Scientist: The target is an SseB protein N-terminal domain-containing protein from Eubacteriales.

Target sequence: MLHFIFRRSPMDEQKQPITNPELLSAVERMNRESSRPSREAVLDLVISSARFLAPVTITPDPDAAGSEEALGTGTAIQFQLLPNQDGQPFFPAFTGWEELRKLCGPKNQQVLVLSFDDYAGMILRDNRAAGFVVDPFGCCLSFDRSMVGHLAQRKAQQASCGQDA

Starting minibinder: MFFFNLLFNGLDSASRSKMAREWLFGPDTEEAKRRYRRNRRKAARELKKQKKEFIKEYKGQGEDYERFLKIYNEKIKRLE

A model of the two together, with the target as the first chain:
């Protein structure tokens, strides 16, 4: 898991065109309808197809060396975390650059592109945060460790149901 | 990270992290819907109080002030 995440290069906005239109539409429907199918649609998109921008700090700065080849040996990746009301750290997960710019404004911000599985690994296996939150300055969908565990099980069951003979 | 805790905590304290399990995974009951709406109203009031303190402390401090003021206004509008 960390090996997979470590190999992802930080990139600027133009190289990572993350938009998540299906997820955002499903969230709007869920907020309007508040029905089980609308909630399940959101959850299924989060675990399956959504791709999130994760703000990071890479040390040493790859821009200073002018090469991504410096990544891998001696490189450290620090994820930015946000505390909830109880002070527990959550990974922010942004559905697009418009949401990320609420955090950083016009400043350059290094990012990695992560899936649900990446967050689940960091939360459940590595215990690096209490959960993750989608668009903390927008719709603010929070998933604590218990909910992440439930969603990982849901995803695994969906995959096995398609293969059961 | 200056104001992020205030914005995130305000919204989070009212509903989403404490009740997200019941809201997203729980039954479709009218009681759950009433609790969610009530918590949204509480979140809006809390963000308005936090916005007042933010303005008092940071008014006139440039582009970051205007950006975060916009975020406060938008979150309050979404909860109302």
């Amino acid at each position: 898991m960390l090996h997979f995440i470590f190999r992802r290069s930080p990139m600027d906005e133009q190289k990572q065109p993350i938009t998540n239109p299906e997820l955002l539409s499903a969230v709007e429907r869920m907020n309007r309808e508040s029905s089980r199918p609308s909630r399940e649609a959101v959850l299924d998109l989060v675990i399956s197809s959504a791709r999130f921008l994760a703000p990071v700090t890479i040390t040493p700065d790859p821009d200073a060396a002018g090469s991504e080849e410096a990544l891998g040996t001696g490189t450290a990746i620090q994820f930015q975390l946000l505390p909830n009301q109880d002070g527990q750290p959550f990974f922010p997960a942004f559905t697009g650059w418009e949401e990320l710019r609420k955090l950083c404004g016009p400043k350059n911000q290094q990012v990695l592109v992560l899936s649900f599985d990446d967050y689940a690994g960091m939360i459940l296996r590595d215990n690096r945060a209490a959960g993750f939150v989608v668009d903390p300055f927008g719709c603010c969908l929070s998933f604590d460790r218990s909910m992440v565990g439930h969603l990982a099980q849901r995803k695994a069951q969906q995959a096995s149901c398609g293969q059961d003979a | 990270m200056f104001f992020f805790n205030l914005l995130f905590n305000g919204l989070d304290s009212a509903s989403r992290s404490k009740m997200a399990r019941e809201w997203l995974f729980g039954p479709d009951t009218e009681e759950a819907k009433r609790r969610y709406r009530r918590n949204r109203r509480k979140a809006a009031r809390e963000l308005k109080k936090q916005k007042k303190e933010f303005i008092k402390e940071y008014k006139g401090q440039g582009e970051d002030y205007e950006r975060f003021l916009k975020i406060y206004n938008e979150k309050i509008k979404r909860l109302e």

All structures and outcomes here are computed rather than measured, with each effect judged by comparing predicted interfaces.

What does Leu24Trp in the binder mean for binding?

Colleague: Enhanced binding is predicted, so this mutant becomes the baseline. Leu24, in the first helix, lies against the target's Met30, Leu43 and Phe143. Tryptophan keeps those partners and, as the pose shifts, also fits against Arg39, Val42 and Met147. The larger ring probably fills this mostly hydrophobic patch better.

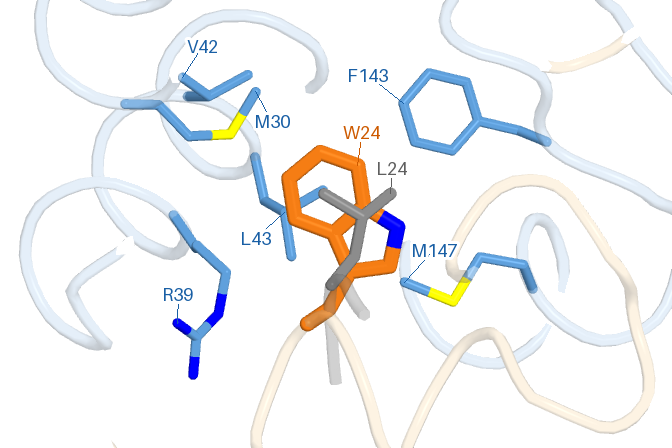
Leu24Trp, with the old side chain gray, the new one orange and target residues, including Met30, Leu43 and Phe143, blue. The close-ups each come from a single predicted structure, whose polar contacts are dashed; the text goes by what most predictions agree on, which may be fewer bonds.

Scientist: How does Lys33Leu affect the favourability of binding?

Colleague: It goes down sharply in the prediction. Lys33, in the second helix, only grazes the target's Ser34, yet the mutant cannot be placed reliably on the target. So light a contact doesn't explain the loss.

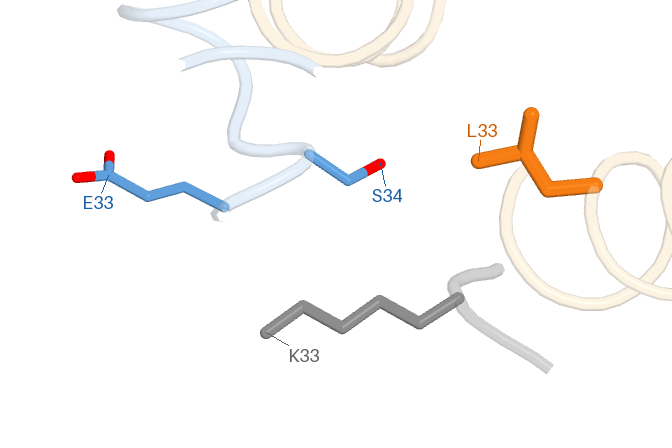
Lys33Leu laid onto the earlier pose, near target Glu33 and Ser34.

Scientist: How would you characterise Leu6Asn + Lys75Gln?

Colleague: Very favourable: predicted binding improves greatly, and both join the baseline. Leu6, in the opening loop, has no steady partner, whereas asparagine hydrogen-bonds to the target's Ser142 and, through its backbone, to Gln85. In the third helix, Gln75 keeps lysine's bond to the backbone of target Pro136 and adds contact with Phe137.

The pose also shifts. Binder Phe8 leaves target Pro83, Asn84 and Val133, while binder Phe3 settles onto the first two and Phe4 forms a backbone bond with target Pro83. This reseated loop may matter, but neither mutation can be credited alone.

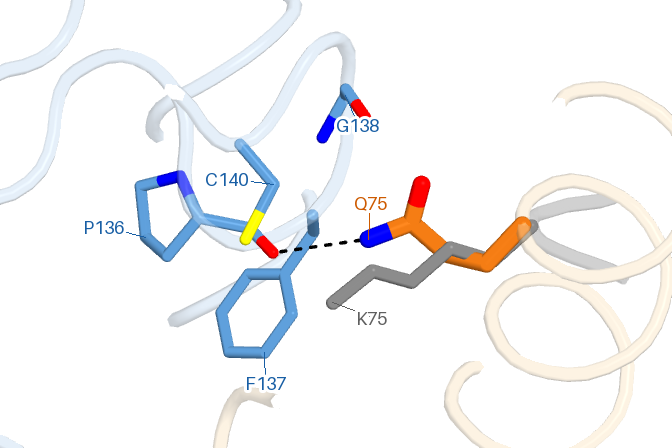
Lys75Gln beside target Pro136, Phe137 and Gly138.

Scientist: What is your best estimate for Trp24Ser + Glu63Phe?

Colleague: It weakens binding greatly, by this estimate, leaving no dependable pose. Serine is too small to cover the patch around target Met30, Leu43 and Phe143. Binder Glu63, in the third helix, merely brushes target Pro106, so losing tryptophan is the likelier cause, though it isn't isolated.

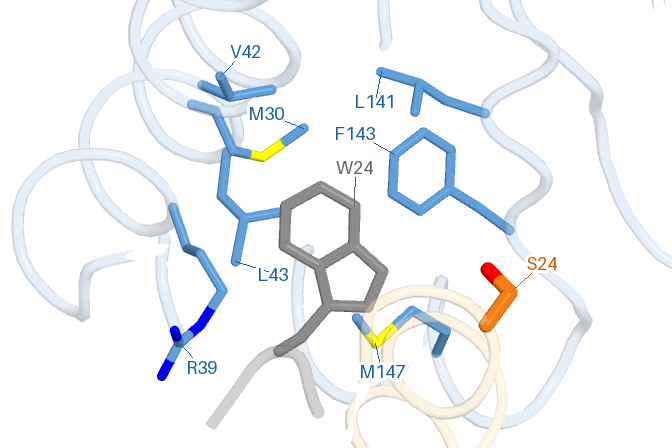
Trp24Ser laid onto the earlier pose, among target Met30, Leu43 and Phe143.

Scientist: Sum up the consequence of Tyr36Asn.

Colleague: Much reduced binding is predicted, and the placement becomes uncertain. Tyr36 only skims the target's Asn31 and Ser34, which hardly accounts for that. It might support the binder's own fold, and asparagine is a poor helix former for this spot in the second helix.

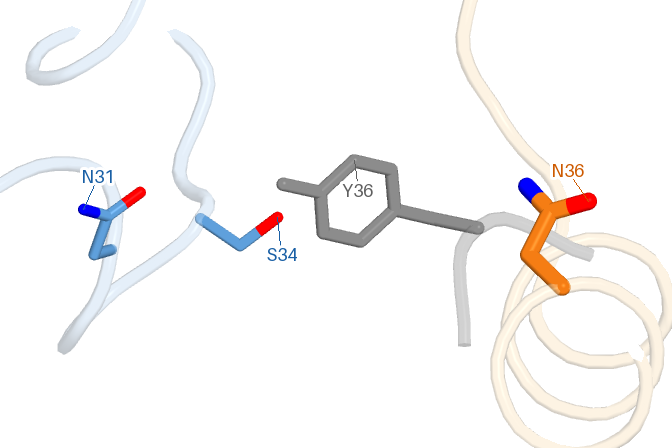
Tyr36Asn laid onto the earlier pose, near target Asn31 and Ser34.

Scientist: Does binding become more or less favourable with Phe4Asn + Tyr36Gln?

Colleague: Far less, as modelled, with no convincing arrangement. Phe4 nestles among target residues including Leu82, Phe90, Val133 and Pro136, a greasy pocket that should suit asparagine poorly. But replacing binder Tyr36 is already costly in the preceding mutant, so either mutation could be responsible.

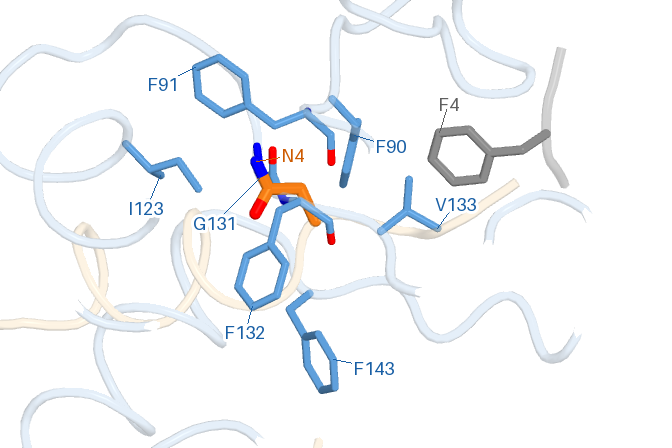
Phe4Asn laid onto the earlier pose, with target Phe90, Val133 and Phe143.

Scientist: Characterise the effect of Gln50Tyr.

Colleague: Neutral: predicted binding is about the same, so the baseline keeps glutamine. Gln50, in the second helix, has no lasting target contact. Tyrosine reaches target Gln85, and binder Arg21 gains contact with target His150, but the extra contact brings no evident benefit.

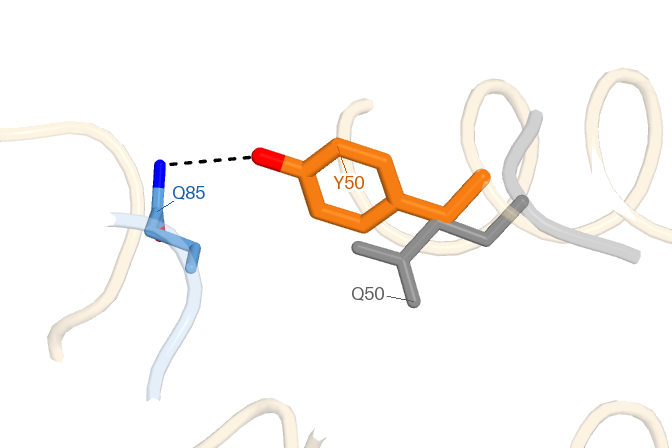
Gln50Tyr beside target Gln85.

Scientist: Would Asp28Tyr + Phe68Asp strengthen, weaken or preserve binding?

Colleague: Weaken it severely, by this estimate, and no trustworthy pose emerges. Asp28, in a loop, forms a salt bridge with the target's Arg39 and a hydrogen bond to its Arg36 backbone. Binder Phe68 rests on target Phe137. The pair removes a matched charge and puts a charge beside an aromatic ring, and either could hurt.

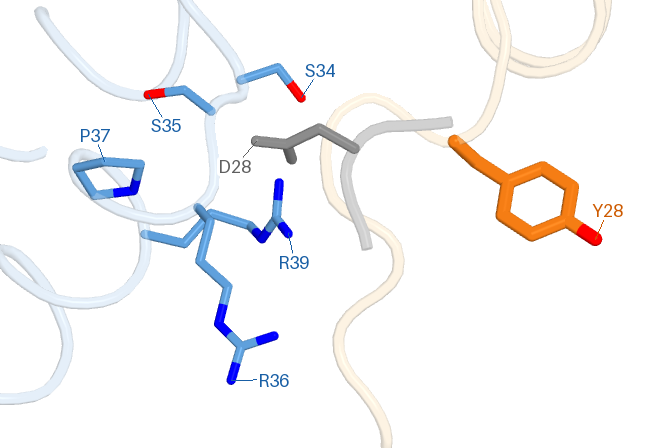
Asp28Tyr laid onto the earlier pose, near target Ser35, Arg36 and Arg39.

Scientist: What follows from Arg16Gln + Arg67Phe?

Colleague: Greatly reduced binding is expected, with no settled placement. Arg16, in the first helix, touches target Gln85 and pairs with Asp86. Arg67, in the third, hydrogen-bonds to the backbone of target Lys102 and Leu103 near a helix end. Glutamine lacks the charge and phenylalanine's ring cannot donate those bonds, so both are plausible causes.

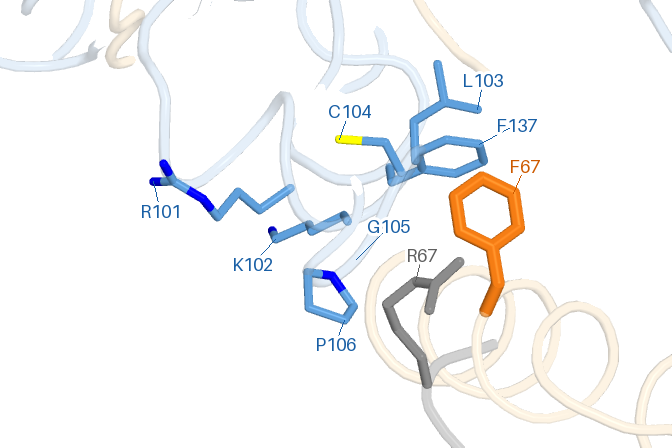
Arg67Phe laid onto the earlier pose, near target Lys102, Leu103 and Gly105.

Scientist: Which way does favourability move with Trp23Asp + Arg78Val?

Colleague: Down, in the prediction. Position 23 keeps its backbone bond to target Arg39 but loses the ring's packing against Met30 and Arg39. Binder Arg78 bonds to the backbone of target Gly138 and touches Cys139, while valine holds neither. The pose shifts and the opening loop trades contacts, so the cost may be spread widely.

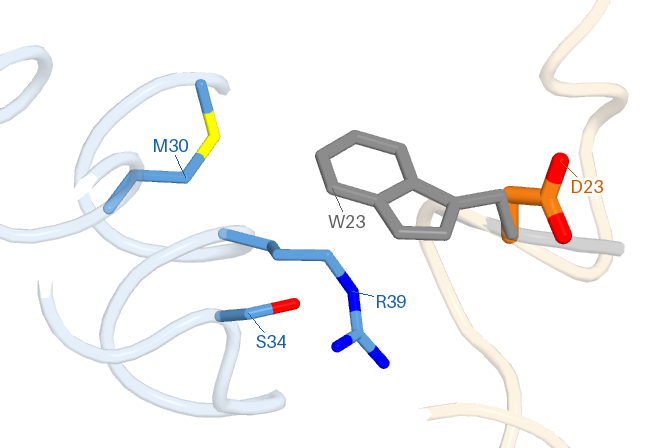
Trp23Asp with target Met30, Ser34 and Arg39.

Scientist: How would you describe the effect of Trp23Gln + Phe25Glu?

Colleague: Unfavourable: modelled binding suffers. Position 23 again loses its ring contacts. Phe25, ending the first helix, lies against target Leu43 and Met147. Glutamate keeps Leu43 and loses Met147, gaining a hydrogen bond to His150 and a salt bridge with Arg154. Those polar gains apparently don't repay the loss of two aromatic rings.

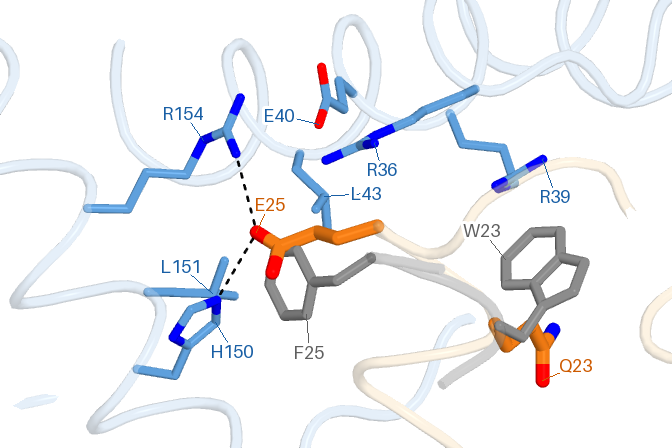
Trp23Gln + Phe25Glu with target Arg39, Leu43, His150 and Arg154.

Scientist: And your estimate for Asn9Gly + Arg21Phe?

Colleague: It strengthens predicted binding, and both enter the baseline. Asn9 scarcely meets target Gln85, whereas glycine bonds to it through the backbone, perhaps because the loop bends more freely. In the first helix, position 21 trades a hydrogen bond to target Ser146 for packing against His150.

Binder Ser13, Ala20 and Phe25 gain contacts with target Asp86, Met147 and Leu151 respectively, although binder Trp24 and Gly26 lose their backbone bonds to target Arg39. The two mutations' contributions can't be separated.

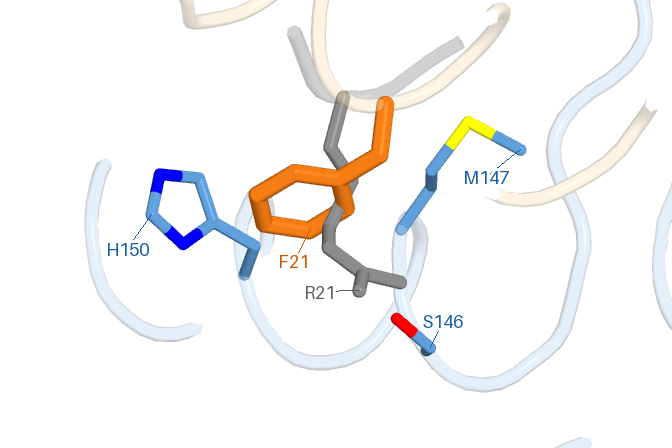
Arg21Phe beside target Ser146, Met147 and His150.

Scientist: Summarise what Phe3Ser does.

Colleague: Reduced binding is predicted. Phe3 lies along the target's Pro83, Asn84 and Gln85, and serine makes no steady contact. Bonds from binder Gly9 and Ser13 to target Gln85 and Asp86 also disappear, though those to Arg39 return. The ring probably helps seat the loop.

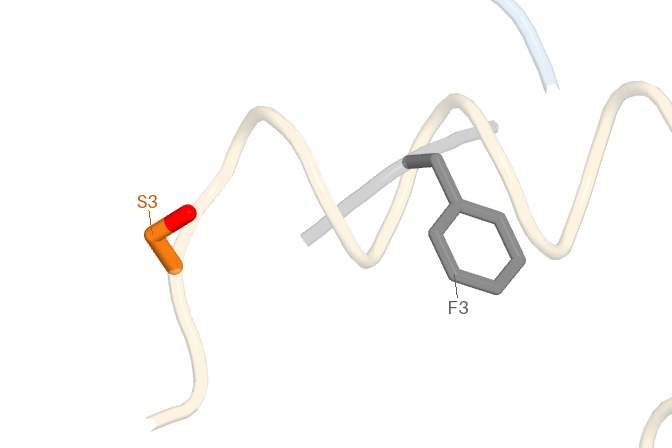
Phe3Ser, with the old binder laid onto the new pose and no target residue close enough to draw.

Scientist: How does favourability respond to Phe25Ser + Glu46Gln?

Colleague: It falls steeply, as computed, and the binder has no reliable position. Phe25 now touches target Leu43, Met147, His150 and Leu151, a surface serine could hardly cover. Binder Glu46 only grazes target Gln85, so I suspect the lost ring, although lightly touching second-helix residues can matter too.

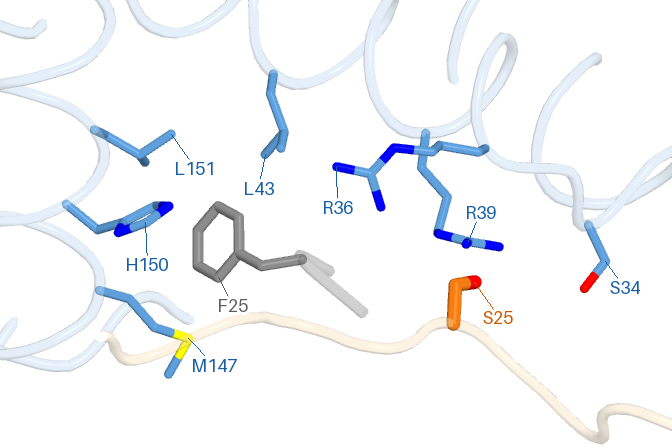
Phe25Ser laid onto the earlier pose, near target Leu43, Met147, His150 and Leu151.

Scientist: How do you judge Arg16Ile + Arg67Ala?

Colleague: Strongly unfavourable for predicted binding. Neither replacement keeps a steady target contact, so the salt bridge to target Asp86 and the bonds to its Lys102 and Leu103 backbone vanish, and the pose shifts. This again suggests that at least one arginine is important.

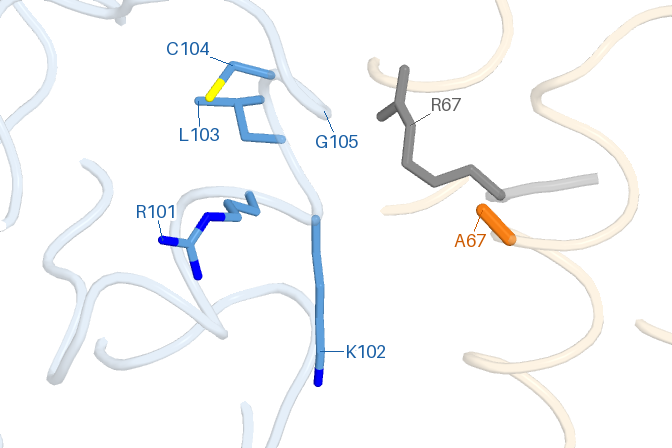
Arg67Ala with target Lys102, Leu103 and Gly105.

Scientist: Does Phe3His strengthen, weaken or preserve binding?

Colleague: Preserves it, by this estimate, and the baseline keeps phenylalanine. Histidine covers the same target residues, Pro83, Asn84 and Gln85. Taken with serine's result, that suggests this position needs a flat ring more than strong hydrophobicity.

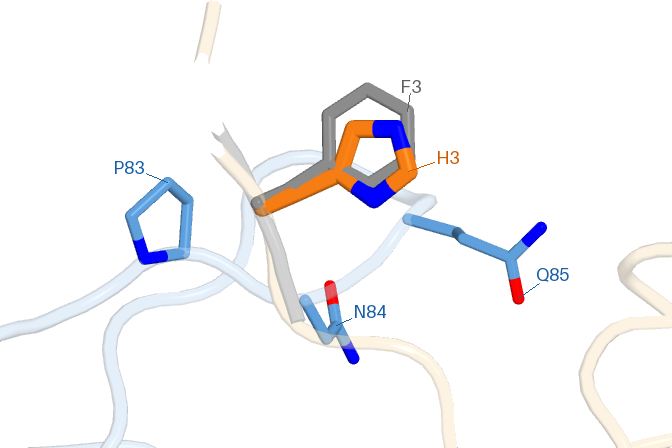
Phe3His against target Pro83, Asn84 and Gln85.

Scientist: What is the consequence of Phe4Trp + Phe25Tyr?

Colleague: Reduced binding, in the prediction. Of the target residues surrounding Phe4, tryptophan retains only Pro83, so it may be too bulky for the pocket. Binder Tyr25 gains a hydrogen bond to target His150 but loses Met147 and Leu151. Either change could contribute, even though both rings remain aromatic.

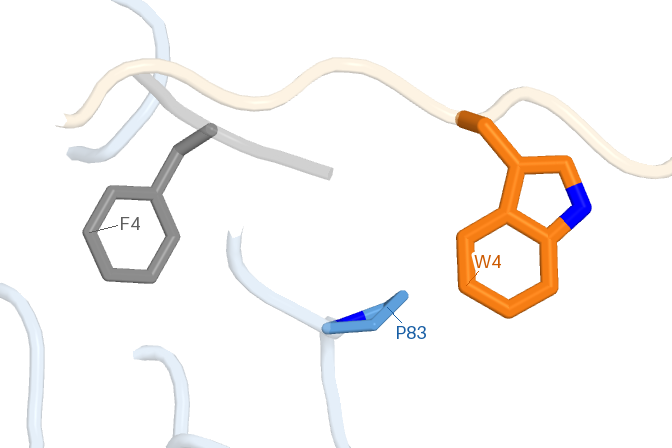
Phe4Trp near target Pro83, with the old binder laid onto the new pose.

Scientist: What happens to favourability with Arg16Phe?

Colleague: It is predicted to go down. Arginine's hydrogen bond to target Gln85 and salt bridge with Asp86 are lost, and phenylalanine finds no steady partner. The pose shifts, taking binder Phe3 off target Pro83 and Asn84. This single mutation suggests that Arg16's polar contacts matter in themselves.

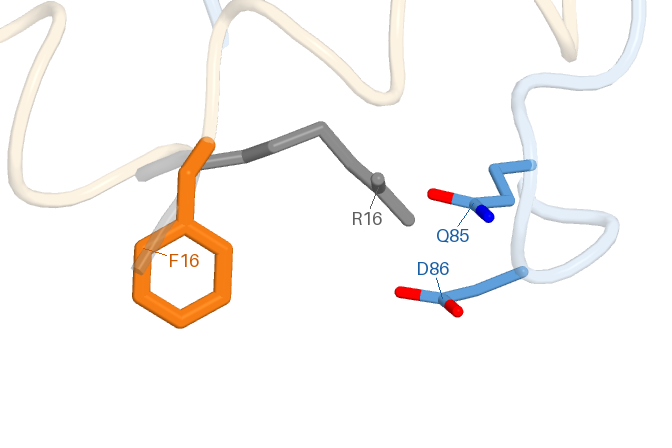
Arg16Phe beside target Gln85 and Asp86.

Scientist: Which design is best overall?

Colleague: The one carrying Leu6Asn + Asn9Gly + Arg21Phe + Leu24Trp + Lys75Gln. Its predicted binding is far better than the starting design's, and its interface is modelled with confidence.

Final sequence: MFFFNNLFGGLDSASRSKMAFEWWFGPDTEEAKRRYRRNRRKAARELKKQKKEFIKEYKGQGEDYERFLKIYNEQIKRLE

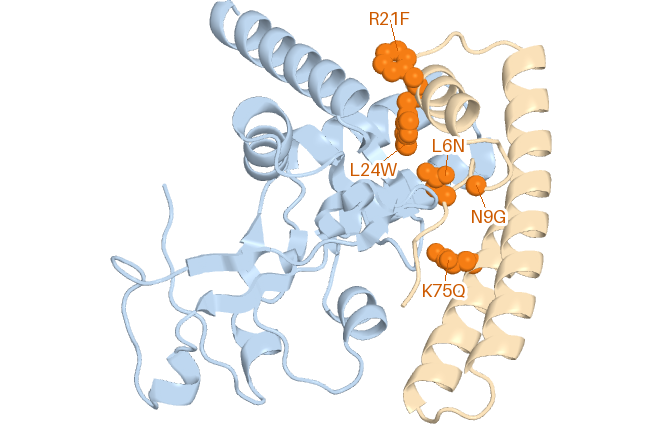
The whole final complex, with the target pale blue, the binder pale orange and side chains that differ from the start as orange spheres.

Scientist: So what does this target want from a binder?

Colleague: The predictions favour well-fitted aromatic rings in two places. Binder Trp23, Trp24 and Phe25 cover the target surface around Met30, Leu43 and Phe143, with the clearest evidence for tryptophan at 24. In the opening loop, Phe4 fills the pocket by target Phe90 and Val133, while position 3 accepts phenylalanine or histidine.

Around these, they favour matched polar groups: binder Arg16 at target Asp86 and, judging only from paired mutations, Asp28 at target Arg39 and Arg67 and Arg78 at exposed target backbone. The binder's Asn6 with Gln75, and Gly9 with Phe21, are favoured as pairs.

They argue against swapping the key rings for small or charged side chains, enlarging positions 4 and 25 together, or making the interface arginines hydrophobic. They also favour keeping binder Lys33 and Tyr36, since a residue that hardly touches the target isn't necessarily free to change.